Interviewer: Which surface of the target does the binder cover?

Designer: A largely helical patch on an archaeal DRTGG domain protein, with hydrophobic side chains bordered by polar loops and charged groups. The structures and binding changes we discuss are a model's predictions, not observations.

Interviewer: Here is the target: MRDYETMLGEIFGLDAICCIYEYPEPVTLSNFMNKIGASAVFGNIDISIYGYTIIDSAKAIIELHPDQFQKIYGRSTARALIFTGVTSGKSAMVAVRVTNLKPGAVVLQGLNASDVDPVAVRIAEIENIPLLTTPISSEEITTVLNIR

And the starting binder, a 74-residue miniprotein: MNLENLSVEELKELARKLKSYVFNGGSAEEHAGLSSDEFFEIFREILRAFGGSDLTDEAVFDEALDKAIAFVEQ

Backbone model:
Amino acid sequence: MRDYETMLGEIFGLDAICCIYEYPEPVTLSNFMNKIGASAVFGNIDISIYGYTIIDSAKAIIELHPDQFQKIYGRSTARALIFTGVTSGKSAMVAVRVTNLKPGAVVLQGLNASDVDPVAVRIAEIENIPLLTTPISSEEITTVLNIR
Amino acid sequence: MNLENLSVEELKELARKLKSYVFNGGSAEEHAGLSSDEFFEIFREILRAFGGSDLTDEAVFDEALDKAIAFVEQ
């Protein structure tokens, strides 16, 4: 109890995490991609996800303790991690590479496929994780996923 | 491991192991004998050593990472 409440307090005090959402039923990655206008740079998109997490890439890496970073996966690692504030995708994919838990898919928000650094694609290949991009703003993603 | 007291050569060797792990297949244990949690902390310390300002800015983060890679290639 005490340790769980302490961890939640630490996470809620940080700007790095926008939201963590759990789907009541799994959603196909293709349907999720259609909602956020995403395209695949790499990987097999014939999967389902149980949720998504929206996080600022550099803030999450620098500010979250490893135990807090693990919490971005919510109830299931079979989820999309949506990294905002990215310029090339290197930070996001290096973070995925150096952490123990791996997501079902990675979304680089605010980029077109041509903006993705080859390092990020290489890491996605090594990890065998779908790497997606969407050019829409973080505000637009929040709007379309929140259904408000 | 105490990252605060690393020599330049020790830091360079850790950066090489991180680069090897990041860009090649296999486990953190195979590349450096460290757990993933230990690698995550080493990664952040390497970035801090090469960062000159706010690492929560993504452009600063990317530059620090590029500097770390260039350092090990000297």
């Amino acid at each position: 109890m005490r340790d769980y409440e302490t961890m939640l307090g630490e996470i809620f005090g940080l700007d790095a995490i926008c939201c963590i959402y759990e789907y009541p039923e799994p959603v196909t990655l293709s349907n999720f991609m259609n909602k956020i206008g995403a395209s695949a740079v790499f990987g097999n998109i014939d999967i389902s996800i149980y949720g998504y997490t929206i996080i600022d890439s550099a803030k999450a890496i620098i500010e979250l303790h490893p135990d807090q970073f693990q919490k971005i996966y919510g109830r299931s690692t079979a989820r999309a991690l949506i990294f905002t504030g990215v310029t090339s995708g290197k930070s996001a994919m290096v973070a995925v590479r150096v952490t123990n838990l791996k997501p079902g898919a990675v979304v680089l928000q605010g980029l077109n496929a041509s903006d993705v650094d080859p390092v990020a694609v290489r890491i996605a290949e090594i990890e065998n994780i779908p790497l997606l991009t969407t050019p829409i703003s973080s505000e637009e993603i929040t709007t379309v996923l929140n259904i408000r | 491991m105490n990252l605060e007291n690393l020599s330049v050569e020790e830091l360079k060797e850790l950066a090489r192991k991180l680069k090897s792990y990041v860009f090649n297949g296999g486990s953190a244990e195979e590349h450096a004998g460290l757990s993933s949690d230990e690698f995550f902390e080493i990664f952040r310390e390497i970035l801090r050593a090469f960062g000159g300002s706010d690492l929560t800015d993504e452009a600063v983060f990317d530059e620090a990472l590029d500097k770390a890679i260039a350092f090990v290639e000297q």

Each variant is compared with the baseline, the best design so far. What do the binder swaps R44W, D62Y and L65Q do?

Designer: They are predicted to be very harmful, leaving no reliable pose. The binder's Arg44, in helix 2, hydrogen-bonds to the target backbone at Ile61, Ile62 and Leu64, and its Asp62, in helix 3, to target Thr87 and Ser88. Bulky rings may suit those polar contacts poorly, though the swaps can't be separated.

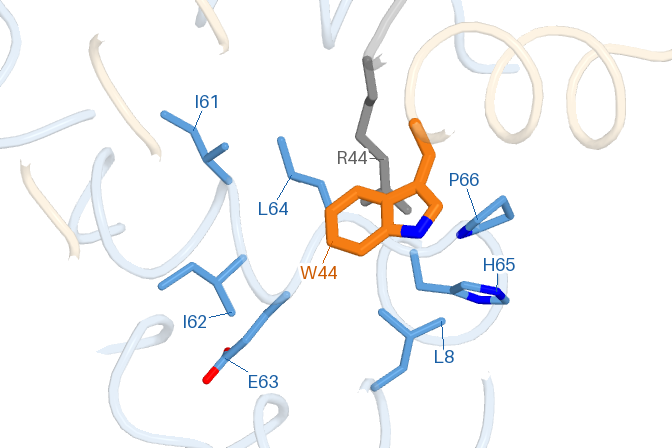
R44W near target Ile61, Ile62 and Leu64, with the old side chain gray, the new one orange and target residues blue. In every panel, a dashed line is a polar contact in that particular model; some don't hold up in repeat predictions, and the text doesn't count them.

Interviewer: And Y21R, F43M and D62A?

Designer: Predicted affinity decreases, and the binder's placement is uncertain. In the baseline, Tyr21 of helix 1 lies against target Arg97 and Val98, and Phe43 against target Ile61, Val94 and Val98. Putting arginine beside Arg97 could cause repulsion, while alanine lacks Asp62's hydrogen-bonding side chain.

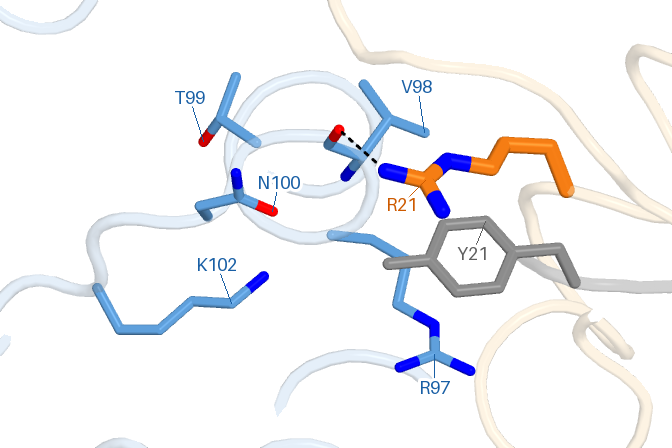
Y21R beside target Arg97 and Val98.

Interviewer: What about R44L, L55F and D62N?

Designer: The set is predicted to impair binding, again without a dependable pose. Leucine cannot replace Arg44's side-chain hydrogen bonds, asparagine removes a negative charge near target Lys90, and phenylalanine enlarges a loop residue resting on target Ile62. Any of these could matter.

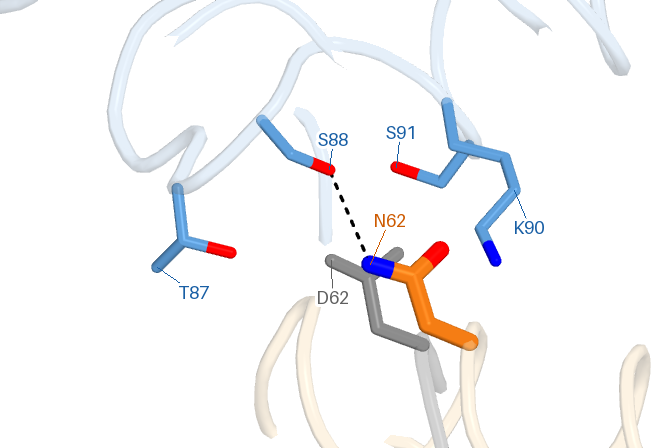
D62N with target Thr87, Ser88 and Lys90.

Interviewer: V22A, in helix 1?

Designer: Predicted affinity increases greatly, making this the baseline. Valine rests on target Ile123, which alanine only grazes. Elsewhere, binder Ser36 gains a hydrogen bond to target Asn100 and Phe39 reaches target Val98, while Thr56 loses its contacts. The smaller side chain may let the binder settle differently.

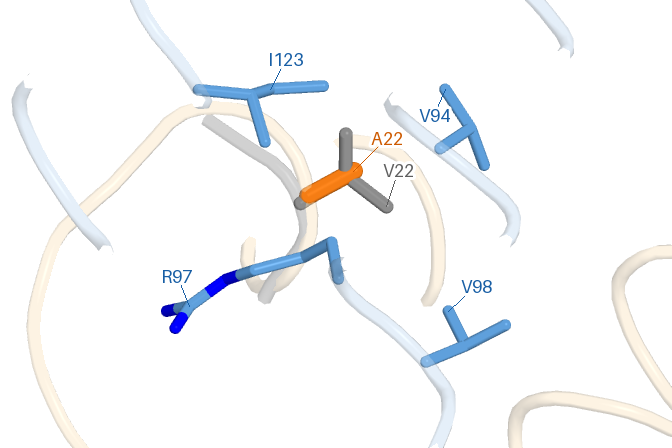
V22A among target Val94, Arg97 and Ile123.

Interviewer: How about S36Y, F39M and R44K, all in helix 2?

Designer: Together they are predicted to be harmful. Tyr36 adds contact with target Val98 but gives up serine's hydrogen bond to Asn100, and Met39 hardly reaches Val98. Lys44 keeps the bond to target Leu64's backbone. Binder Phe43 also loses target Ser91 and Ala95, so central packing may loosen.

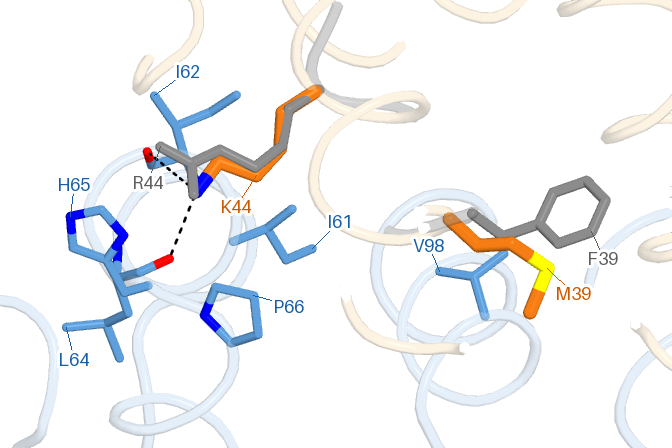
R44K and F39M with target Ile62, Leu64 and Val98.

Interviewer: L18F, Y21L and E58L?

Designer: Predicted affinity decreases sharply, and no trustworthy pose emerges. The binder's Glu58, in helix 3, hydrogen-bonds to target Ser57 and the backbone of Thr87 and Ser88, which a leucine side chain cannot do. The variant also removes Tyr21's ring and adds bulk near target Val94, so blame is unclear.

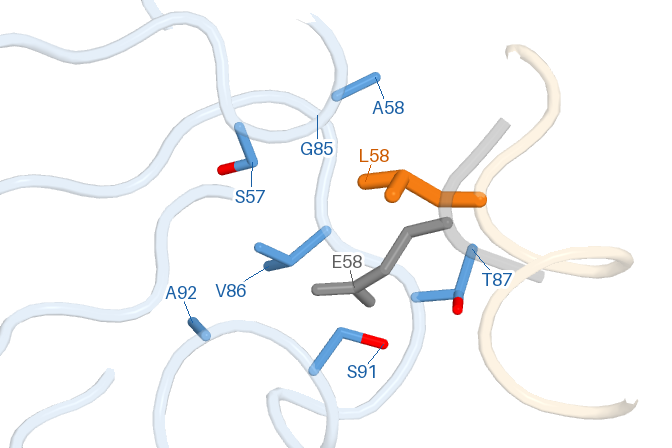
E58L beside target Ser57, Val86 and Thr87.

Interviewer: What happens with S36Y, D37E and F39M?

Designer: This combination is predicted to improve binding, and it becomes the baseline. Tyr36 spreads over target Val98, Thr99 and Asn100, and Met39 stays against Val98. Glu37, longer than aspartate, reaches target Pro66. S36Y and F39M fare worse alongside R44K, so their value seems to depend on accompanying swaps.

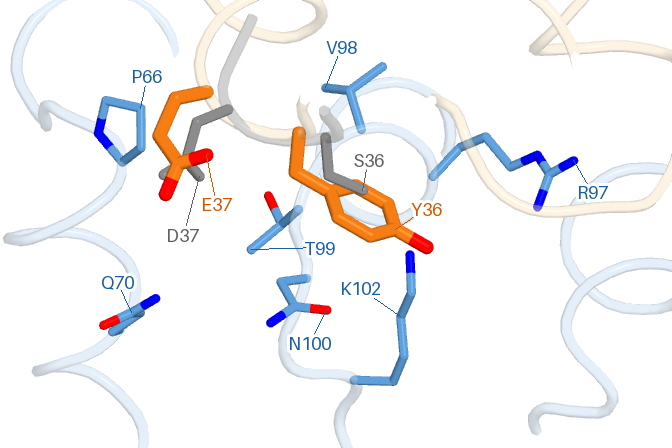
S36Y and D37E with target Pro66, Val98, Thr99 and Asn100.

Interviewer: F43M, L55R and A59P?

Designer: They are predicted to impair binding severely. Arg55 abandons leucine's hydrophobic contact with target Ile62. Pro59 has no amide hydrogen to donate, and alanine's backbone bond to target Thr87 disappears. Met43 keeps most of phenylalanine's partners but loses target Ser91. These losses may add up.

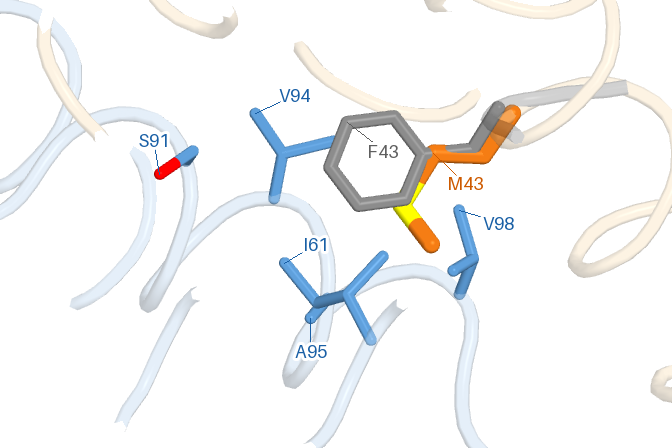
F43M among target Ile61, Ser91, Val94, Ala95 and Val98.

Interviewer: And G25W, E37R and L55M?

Designer: A large decrease in affinity is predicted. Yet Trp25 gains packing on target Arg122 and Ile126, Arg37 adds a salt bridge to target Asp67 and a hydrogen bond to His65, and Met55 still meets target Ile62. The contacts don't explain it; perhaps the binder's loop needs glycine's flexibility.

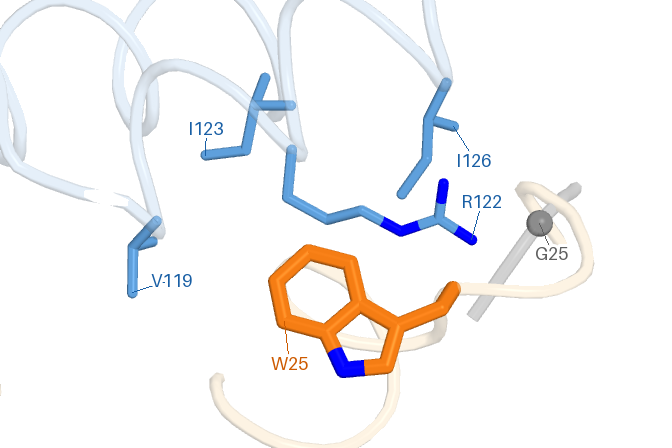
G25W near target Arg122 and Ile126, with the old binder laid onto the new pose.

Interviewer: What of E37S, L47Q and D57E?

Designer: These are predicted to be highly harmful. Ser37 scarcely reaches target Pro66, and Gln47 puts a polar group near target Ile61, possibly a poor match. Glu57 remains peripheral, like aspartate. Despite new hydrogen bonds elsewhere, binder Phe40 loses target Ile61 and binder Phe61 loses target Ser91.

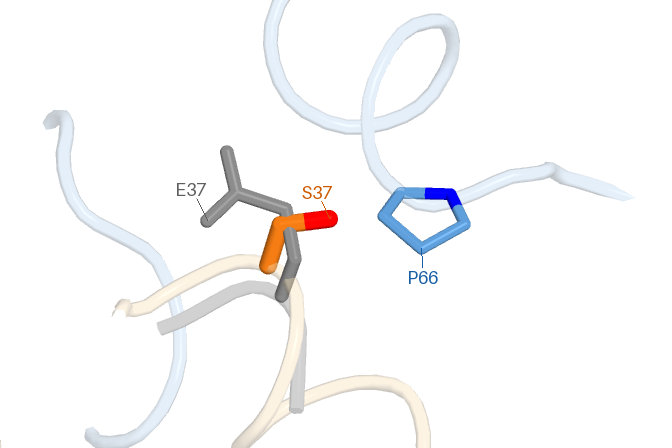
E37S beside target Pro66.

Interviewer: F40Q, F43M and L47I?

Designer: Predicted affinity decreases. Gln40 touches target Pro66 and Val98 but loses phenylalanine's contacts with Ile61 and Phe69, and Met43 lets go of Val98. Ile47 rests more fully on target Ile62, which apparently cannot compensate for removing both rings from this hydrophobic surface.

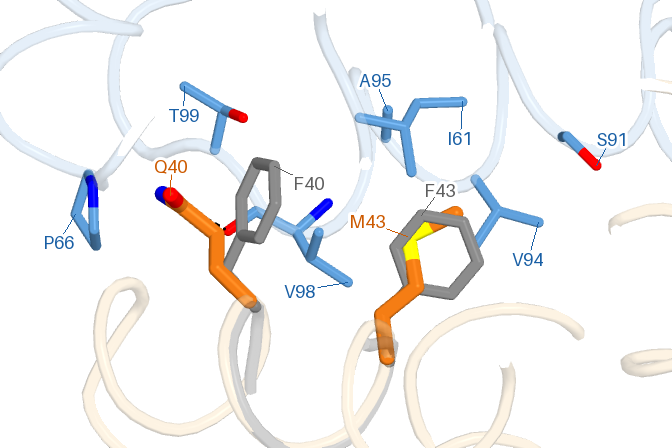
F43M and F40Q with target Ile61, Pro66, Val94 and Val98.

Interviewer: How do A32G, R44K and F61L fare?

Designer: They are predicted to be helpful, and all carry into the baseline. Lys44 hydrogen-bonds to the target backbone at Ile62 and Leu64, where arginine used Ile61 and Leu64, and also leans on Ile62. Binder Leu61 keeps phenylalanine's partners, target Ala58, Ile61, Ile62 and Ser91. Loop position 32 has no lasting target contact either way. R44K also appears in an earlier, poorer variant, so I can't single it out.

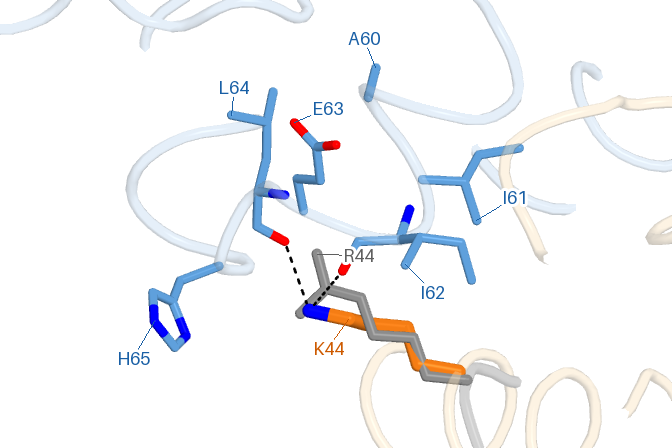
R44K beside target Ile61, Ile62 and Leu64.

Interviewer: F23L, E58S and I69R?

Designer: The variant is predicted to impair binding greatly, and its pose is unresolved. Serine is probably too short to span Glu58's hydrogen bonds to the target's Ser57 and Thr87–Ser88 loop. Binder Phe23 normally rests on target Val119, while Ile69 makes no consistent target contact. This variant cannot separate their effects.

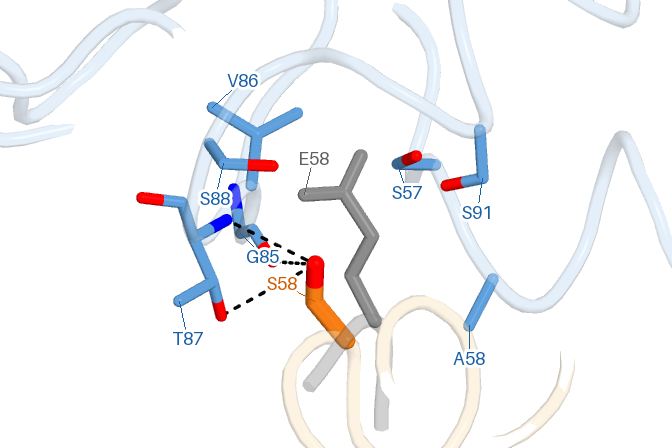
E58S with target Ser57, Thr87 and Ser88.

Interviewer: What about G25F, G26W and F43W?

Designer: Predicted affinity decreases steeply. The new loop rings find partners, Phe25 on target Val94, Arg97 and Val98, and Trp26 around target Arg122 and Ile126. But binder Tyr21 loses its hydrogen bonds and packing with Arg97, and Trp43 loses target Ser91. The added bulk seems to displace an existing anchor.

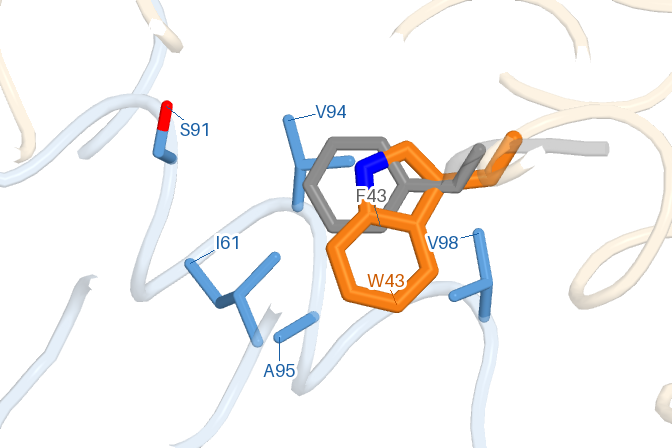
F43W among target Ile61, Ser91, Val94, Ala95 and Val98.

Interviewer: M39I?

Designer: That swap is predicted to be harmful. Both side chains lie against target Val98, so the contacts offer no explanation. Isoleucine branches close to the backbone, unlike methionine or the original phenylalanine, and may fit helix 2 less comfortably.

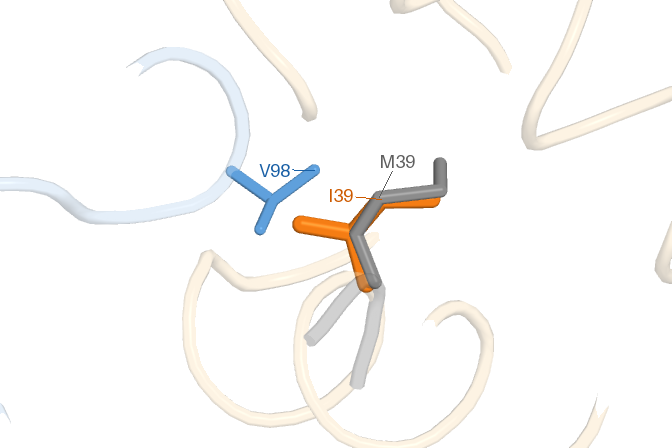
M39I beside target Val98.

Interviewer: And F23L alone?

Designer: It is predicted to be harmless, with affinity about unchanged, so the baseline keeps Phe23. Leucine only brushes target Val119, and the backbone bond to target Arg122 goes. Those contacts appear dispensable, suggesting that the earlier decrease with E58S and I69R involves at least one of those swaps.

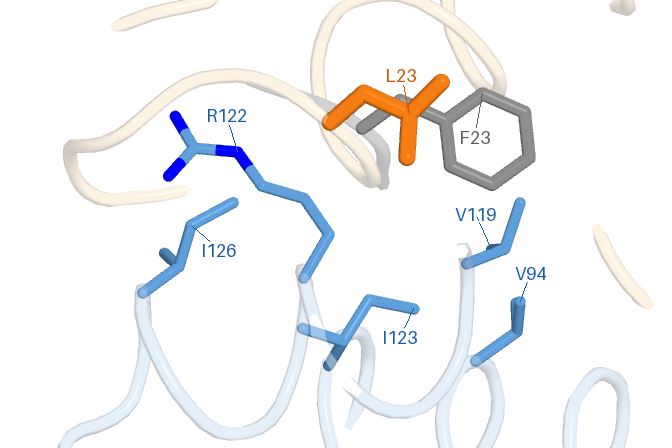
F23L near target Val119, Arg122 and Ile126.

Interviewer: Which design comes out best overall?

Designer: The one carrying V22A, A32G, S36Y, D37E, F39M, R44K and F61L. Its interface is modelled with confidence, and its predicted affinity is far above the starting binder's.

Its sequence is: MNLENLSVEELKELARKLKSYAFNGGSAEEHGGLSYEEMFEIFKEILRAFGGSDLTDEAVLDEALDKAIAFVEQ

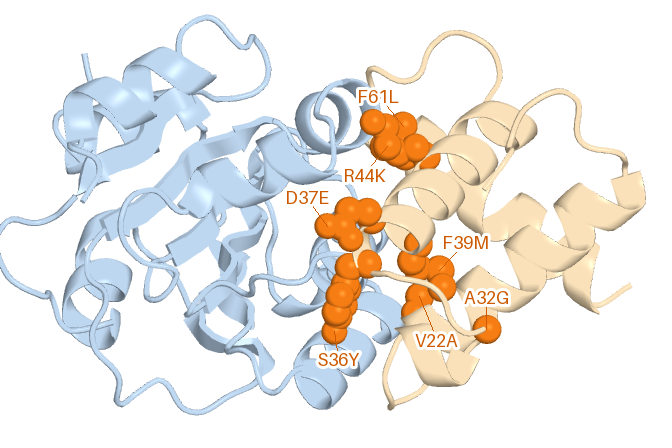
The final complex, target pale blue and binder pale orange, with side chains that differ from the start as orange spheres.

Interviewer: So what does this target want from a binder?

Designer: The predictions favor a hydrophobic center, with binder Phe40 and Phe43 covering the target around Ile61, Phe69, Val94 and Val98, Met39 beside Val98, and leucines at binder positions 47, 55 and 61 against target Ile62. Around it they favor polar anchors: Lys44 donating to the target backbone, Glu58 and Asp62 bonding around the target's Thr87–Ser91 stretch, and Asp66 pairing with target Lys90. Tyr21 and the backbone of the following binder loop hold target Arg97, while Tyr36 and Glu37 reach target Asn100 and Pro66.

The clearest single lessons are a small side chain at binder position 22, methionine over isoleucine at 39, and tolerance for leucine at 23. More tentatively, since these swaps come in groups, the predictions disfavor bulky replacements for Gly25 and Gly26, losing the acids at 58 and 62 or the rings at 21, 40 and 43, and polar side chains in the hydrophobic center.